Researcher: The target is a SAM domain-containing protein from Brachionus, possibly just one domain of it.

Target sequence: MNKSGSEILTPKQQSQENIKDLESGQISQYSNSVYKWNVEKVLDWLNRKFPSQFDNWKETFIQNQITGEILLELTPECLSYLNITDSSLRDQFMLEIAIIKIRNEYDFIRRFKSQSSN

Starting minibinder: SEERELRKQRAEIYKALINYMNSPYSENLKRIKEKVENGEATEGDAEILEEYEKVIERLLKKIPR

Predicted starting complex, target first:
């Protein structure tokens, strides 16, 4: 396992994520709050994006405690460690992570513009 | 043929997103985000964000749904 992602995480951020998720609504669910997701929310996302693979992958995501912060740091090498070894599925997984990051950046810009307009 | 087209479409989207993430736009956006969180964003930063919004909108139009 690549250690760089997991050494950044602290338990306190997971507690704060739960409170803020209740305030943020649906758009924050997959955009600017993904890095605050606990493992359960990552699993919900995993099941939505990869329903045919969910039963195969969910246990290793639980065992490795893949939170939103770790999800956004995953590399193809990390995915191989998590038993995502098919190259087409790895490419699709990396695409889904990239989409989260781009939408998170877009949401940030839109919110900044909305706050500046006020 | 439909499978081949879908694979090509996903590969094109993936390449575009990876190119964006490796570009100066993505690094500059991180820097500006930190400035906004610290209350230090400038008018120049706001102009840069408008430019980046247009780039990101083009990328998002390539993504299904």
């Amino acid at each position: 396992m690549n250690k760089s992602g997991s050494e950044i995480l602290t338990p306190k951020q997971q507690s704060q994520e739960n409170i803020k998720d209740l305030e943020s609504g649906q758009i924050s669910q997959y955009s600017n709050s993904v890095y605050k997701w606990n493992v359960e929310k990552v699993l919900d996302w995993l099941n939505r994006k990869f329903p045919s693979q969910f039963d195969n992958w969910k246990e290793t995501f639980i065992q490795n405690q893949i939170t939103g912060e770790i999800l956004l740091e995953l590399t193809p090498e990390c995915l191989s460690y998590l038993n995502i070894t098919d190259s087409s599925l790895r490419d699709q997984f990396m695409l889904e992570i990239a989409i989260i990051k781009i939408r998170n950046e877009y949401d940030f810009i839109r919110r900044f513009k909305s706050q500046s307009s006020n | 043929s439909e499978e081949r087209e879908l694979r090509k479409q996903r590969a094109e989207i993936y390449k575009a997103l990876i190119n964006y993430m490796n570009s100066p736009y993505s690094e500059n956006l991180k820097r500006i985000k930190e400035k906004v969180e610290n209350g230090e964003a400038t008018e120049g930063d706001a102009e840069i964000l408008e430019e980046y919004e247009k780039v990101i909108e083009r990328l998002l139009k390539k993504i299904p749904r």

Modeller: All the structures and binding effects discussed here are computed, and none is measured.

Researcher: The first trial changes the binder with R4E. What does reversing that charge do?

Modeller: It is computed to be neutral. Position 4, in the binder's first helix, has no lasting contact with the target as arginine or glutamate, which probably makes its charge unimportant. The pose shifts and binder Met21 picks up target Ile102, but the starting design remains the parent sequence.

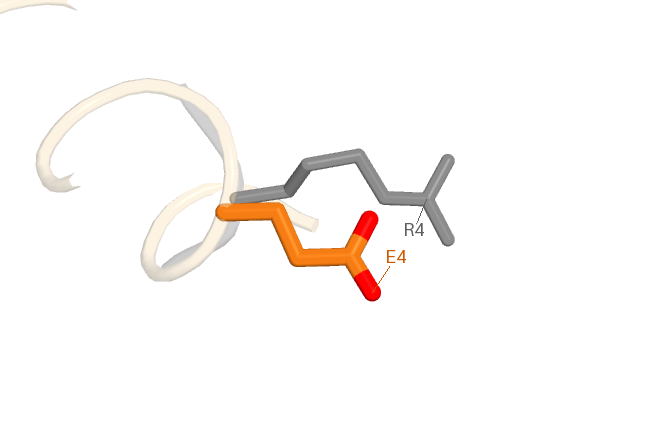
R4E, with no target residue near enough to draw; close-ups show old side chains in gray, new ones in orange and target residues in blue. Here and below, any dashes link polar atoms that lie close in one sampled model; the discussion ignores those that don't recur across predictions.

Researcher: What about E57D, in the third helix?

Modeller: That change is computed to be unfavorable. Like the glutamate, Asp57 packs against target Tyr106 and hydrogen-bonds to it. However, the pose moves: binder Tyr20 loses its packing with target Glu105 and binder Met21 leaves target Lys101, while binder Ile56 gains target Ile102. The shorter side chain may hold its partner only by pulling the binder out of position.

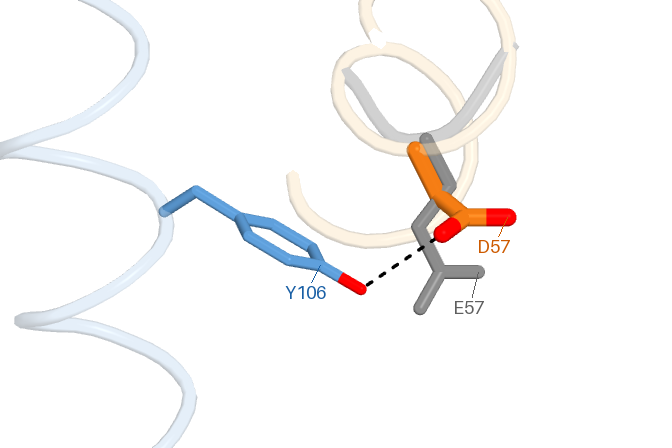
E57D beside target Tyr106.

Researcher: And E53Q, on the same helix?

Modeller: It too is computed to be unfavorable. Binder Glu53 lies against target Tyr106, Ile109 and Lys113, forming salt bridges with Arg110 and Lys113. Glutamine keeps the packing but offers only a hydrogen bond to Lys113. Binder Glu50 pairs with that lysine in the shifted pose, apparently without making up for the lost charge.

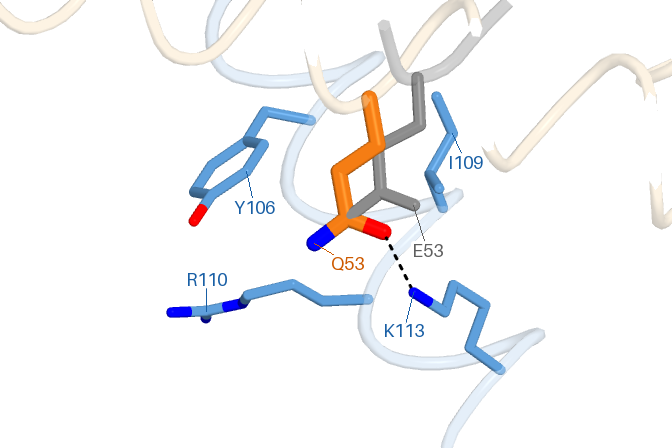
E53Q with target Tyr106, Ile109, Arg110 and Lys113.

Researcher: How does A46V+I63V+P64Y fare?

Modeller: The combination is computed to be strongly unfavorable, with no reliable placement of the binder. In the parent sequence, Ala46 touches target Phe112, Ile63 rests on target Ile99, and Pro64 grazes target Arg103. Crowding at 46, reduced reach at 63 or a looser loop without proline could each contribute, but the trial cannot separate them.

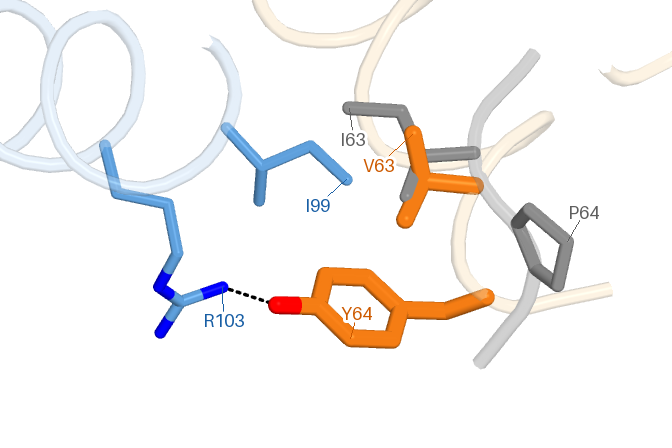
P64Y and I63V near target Ile99 and Arg103.

Researcher: What happens with Y20M+L29F+L49R?

Modeller: This set is computed to be highly unfavorable, and the pose becomes uncertain. Binder Tyr20 had packed against target Ile102 and hydrogen-bonded to Glu105, a bond methionine cannot reproduce. Both leucines had covered target Phe108 and Ile109, with Leu49 also reaching Phe112. Putting a bulkier ring and a charge onto that hydrophobic patch is plausibly costly, though no single change can be blamed.

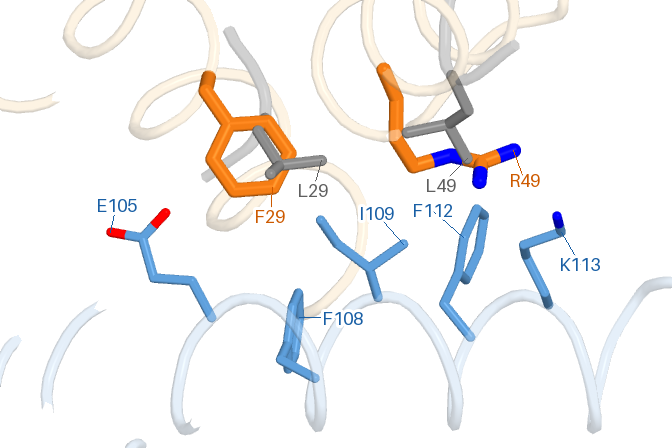
L29F and L49R with target Glu105, Phe108, Ile109, Phe112 and Lys113.

Researcher: Does K33R, in the second helix, make a difference?

Modeller: Its computed effect is neutral, so the parent sequence stays. Arginine lies against target Phe108 just as lysine does. Both have a hydrocarbon stem that can rest on an aromatic ring, which may be all this contact needs.

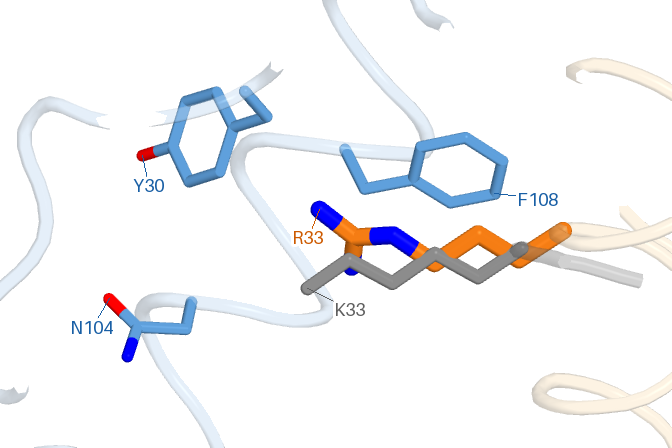
K33R near target Tyr30, Asn104 and Phe108.

Researcher: What comes of A11K+A41P+I56L?

Modeller: Together they are computed to be favorable, and all three enter the parent sequence. Binder Leu56 keeps the isoleucine's contacts with target Glu105 and Tyr106 and adds Ile102, perhaps because leucine branches farther from the backbone. Lys11 just reaches target Asp91, which alanine did not, while Pro41 in the loop gives up alanine's faint contact with target Phe112. Binder Thr42 takes over from Ala46 against that ring, and binder Tyr14 gains target Ala98. The credit belongs to the set.

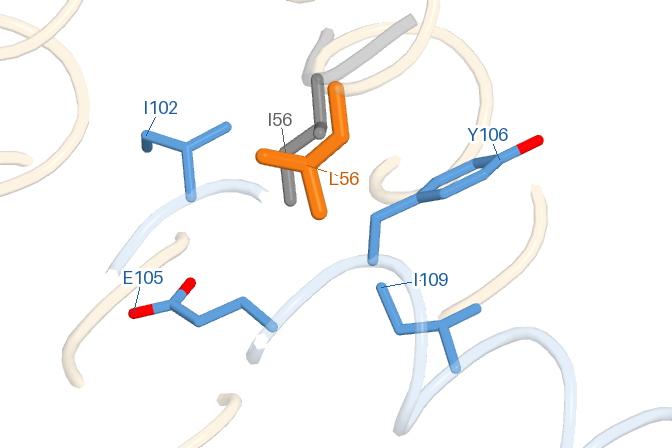
I56L with target Ile102, Glu105, Tyr106 and Ile109.

Researcher: What does E37W do to that parent sequence?

Modeller: It is computed to make no real difference and is not kept. Binder Glu37 only brushes target Tyr30, and tryptophan finds no consistent partner. A large hydrophobic side chain seems to add little when it has nothing to lie against.

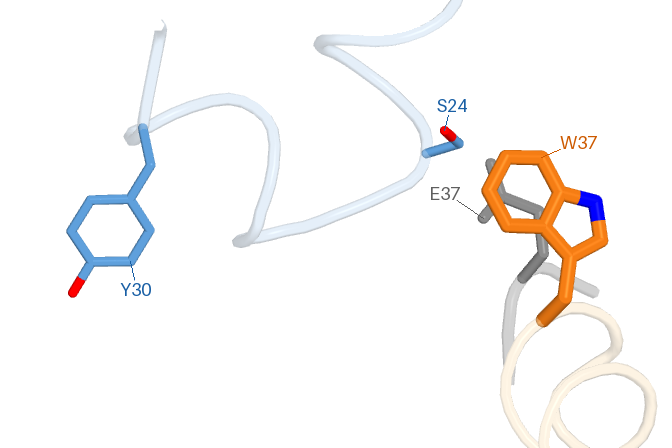
E37W near target Ser24 and Tyr30.

Researcher: And Y20L+K33Q+Y52L?

Modeller: That trio is computed to be very unfavorable and leaves no dependable pose. Beforehand, binder Tyr20 contacts target Ile102 and Glu105, Lys33 rests on target Phe108, and Tyr52 skims target Ile109. Losing both tyrosines removes two broad rings and the hydrogen bond from Tyr20 to Glu105. That could explain the result, but the individual effects are unknown.

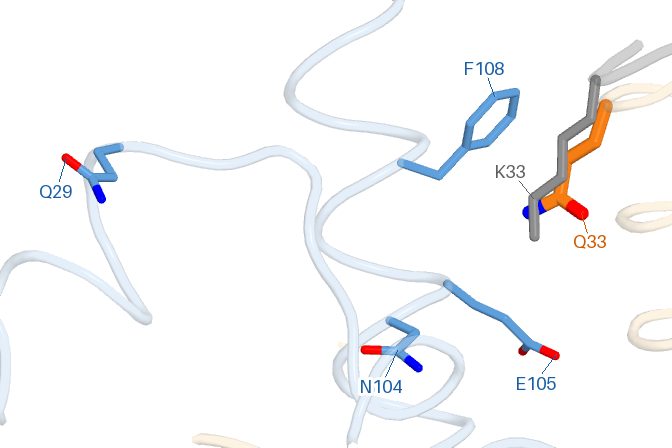
K33Q with target Gln29, Asn104, Glu105 and Phe108.

Researcher: How about E53I?

Modeller: Isoleucine there is computed to be severely unfavorable, with no trustworthy pose. It cannot form the salt bridges that binder Glu53 makes with target Arg110 and Lys113. Since glutamine costs less, a short, branched, nonpolar side chain seems especially ill suited to these charged neighbours.

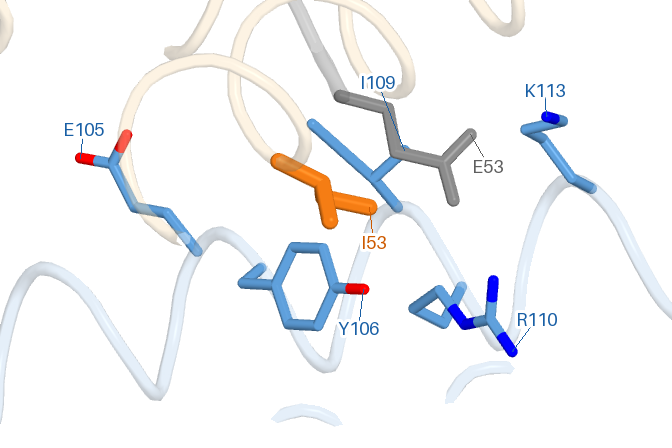
E53I among target Glu105, Tyr106, Ile109, Arg110 and Lys113.

Researcher: What is the outcome of R7H+I13L+K33E?

Modeller: The set is computed to be about neutral and is not carried forward. Binder position 7 still grazes target Ser88, position 13 still packs against Leu95, and position 33 stays on Phe108, though binder Tyr14 loses target Ala98. With lysine, arginine and glutamate all making the contact at 33, the stem probably matters more than the charge.

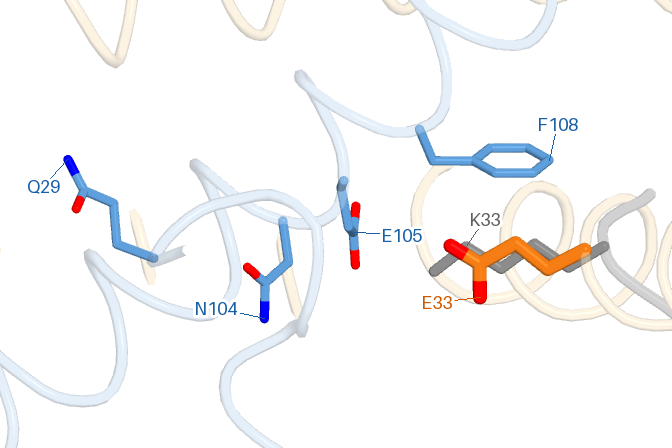
K33E near target Gln29, Asn104, Glu105 and Phe108.

Researcher: What about L29A+K33G+A46V?

Modeller: These changes are computed to be strongly unfavorable, and the binder has no well-defined position. Alanine lacks the reach of binder Leu29 across target Glu105, Phe108 and Ile109. Glycine removes the stem that lay on Phe108 and may weaken the helix, while valine adds bulk where Ala46 lightly touches target Phe112. Any of these could contribute.

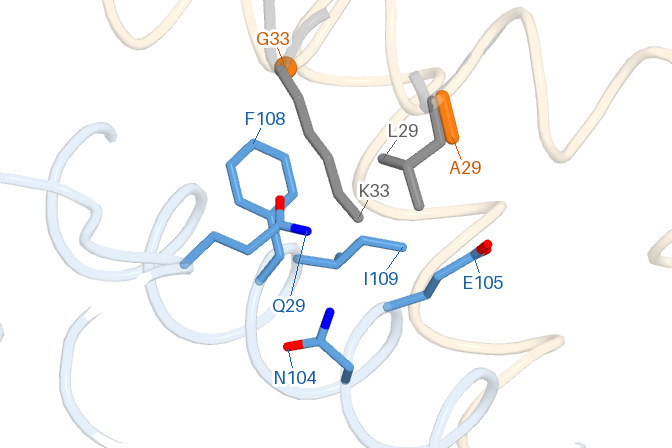
L29A and K33G with target Glu105, Phe108 and Ile109.

Researcher: How does E53T compare with the parent sequence?

Modeller: It is computed to be unfavorable. Binder Thr53 makes only glancing contact with target Tyr106, Ile109 and Lys113, and both salt bridges disappear, although binder Ile32 gains target Phe112. Its hydroxyl may explain why it is tolerated better than isoleucine, but the site appears to want both length and negative charge.

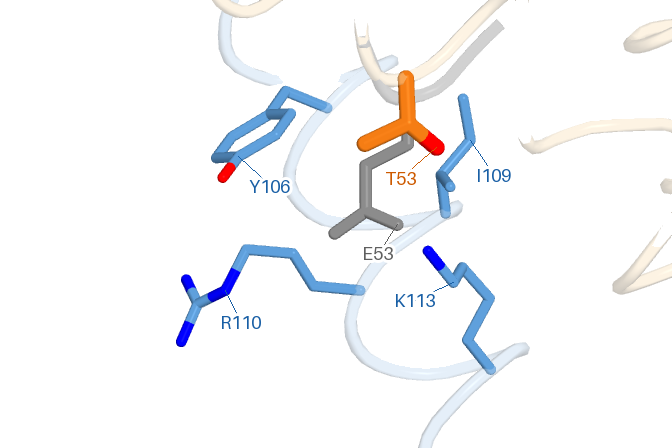
E53T with target Tyr106, Ile109, Arg110 and Lys113.

Researcher: What does L17M do, in the first helix?

Modeller: This change is computed to be favorable and joins the parent sequence. Methionine touches the same target residues as leucine, Ala98, Ile99 and Ile102, so its contacts alone do not explain the gain. Its flexible chain may let the helices settle differently: binder Ile32 and Ala46 now pack against target Phe112, and binder Tyr52 hydrogen-bonds to target Glu105 as Tyr20 lets go of Glu105 and Ile102.

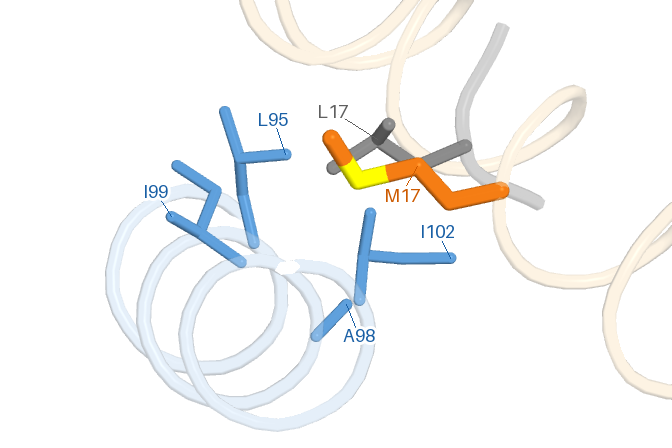
L17M with target Leu95, Ala98, Ile99 and Ile102.

Researcher: And M21L, one turn along?

Modeller: The computed result is essentially unchanged, so Met21 stays. Leucine preserves the packing with target Lys101 and Ile102 and adds Ala98. Binder Tyr20 regains target Glu105 and Ile102, while Tyr52 releases Glu105 and Ile109. The two tyrosines look like alternative partners for that glutamate.

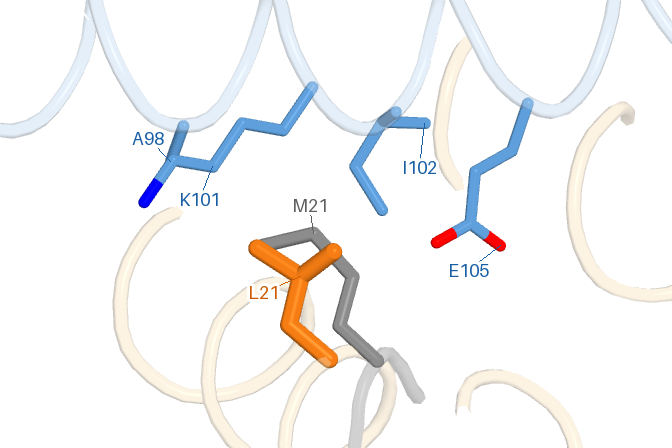
M21L with target Ala98, Lys101, Ile102 and Glu105.

Researcher: What about M21H?

Modeller: Histidine is computed to be highly unfavorable. It keeps no stable contact where binder Met21 packed against target Lys101 and Ile102. Binder Tyr14 also loses target Ala98, and Tyr52 loses target Glu105. As methionine and leucine both fit, the likely requirement is an aliphatic surface that a polar ring cannot supply.

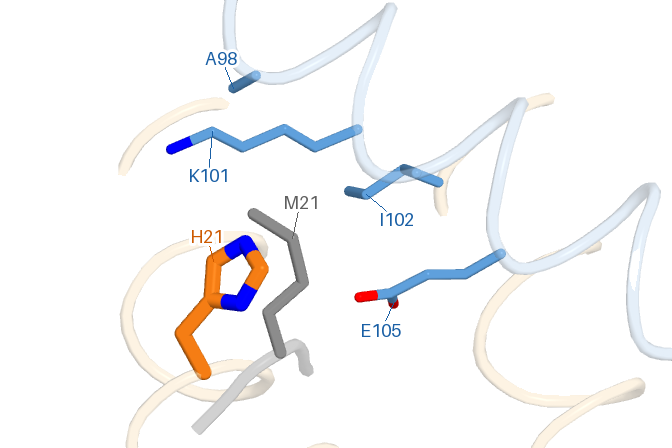
M21H with target Ala98, Lys101, Ile102 and Glu105.

Researcher: How does L29W fare?

Modeller: It is computed to be unfavorable by a wide margin. Tryptophan retains leucine's contacts with target Glu105, Phe108 and Ile109, and even adds a hydrogen bond to Glu105. Yet the pose shifts, taking binder Ile32 and Asp45 off target Phe112 and Tyr14 off Ala98. Binder Glu50 gains a salt bridge with target Lys113, but binder Arg65 approaches the like-charged target Arg103. The ring probably takes too much room, disturbing the wider fit.

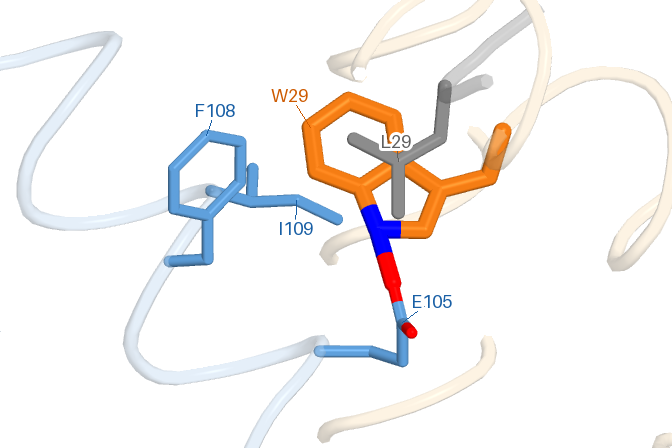
L29W with target Glu105, Phe108 and Ile109.

Researcher: Which design comes out best overall?

Modeller: The one carrying A11K+A41P+I56L+L17M. It is computed to be much more favorable than the start, with a confidently predicted interface in which binder Lys11 forms a salt bridge with target Asp91.

Final sequence: SEERELRKQRKEIYKAMINYMNSPYSENLKRIKEKVENGEPTEGDAEILEEYEKVLERLLKKIPR

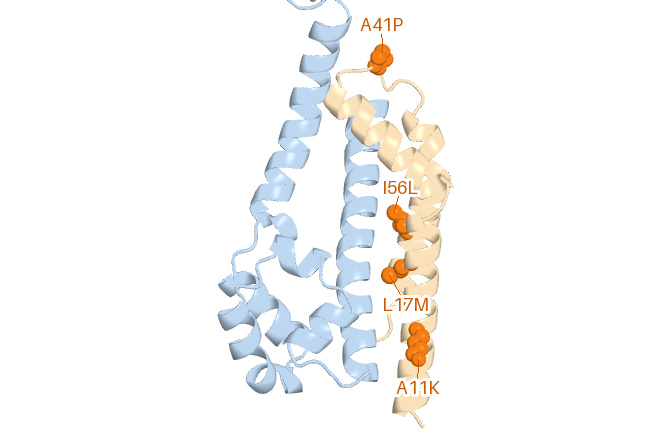
The final complex, with the target in pale blue, the binder in pale orange and side chains that differ from the start as orange spheres.

Researcher: So what does this target want from a binder?

Modeller: The predictions favor close hydrophobic coverage of the target's helical face from Met94 to Phe112. Binder Tyr14 covers target Met94, Leu95 and Ala98, while Met17, Met21, Leu56 and Leu60 surround target Ile102. Methionine is preferred over leucine at 17, and either serves at 21. Binder Leu29 and Leu49 span target Phe108, Ile109 and Phe112, supported by Ile32 and Val36 against Phe112.

Among polar residues, they favor glutamate at binder position 53 for target Arg110 and Lys113, and glutamate over aspartate at 57 against target Tyr106. The best designs also offer target Glu105 a tyrosine, from position 20 or 52. Binder positions 4 and 37 tolerate the changes tried, and 33 accepts long side chains of either charge.

The changes to avoid are removing the charge at 53, shortening 57, and placing histidine at 21 or tryptophan at 29. An extra local contact is not expected to help if it displaces the rest of the binder.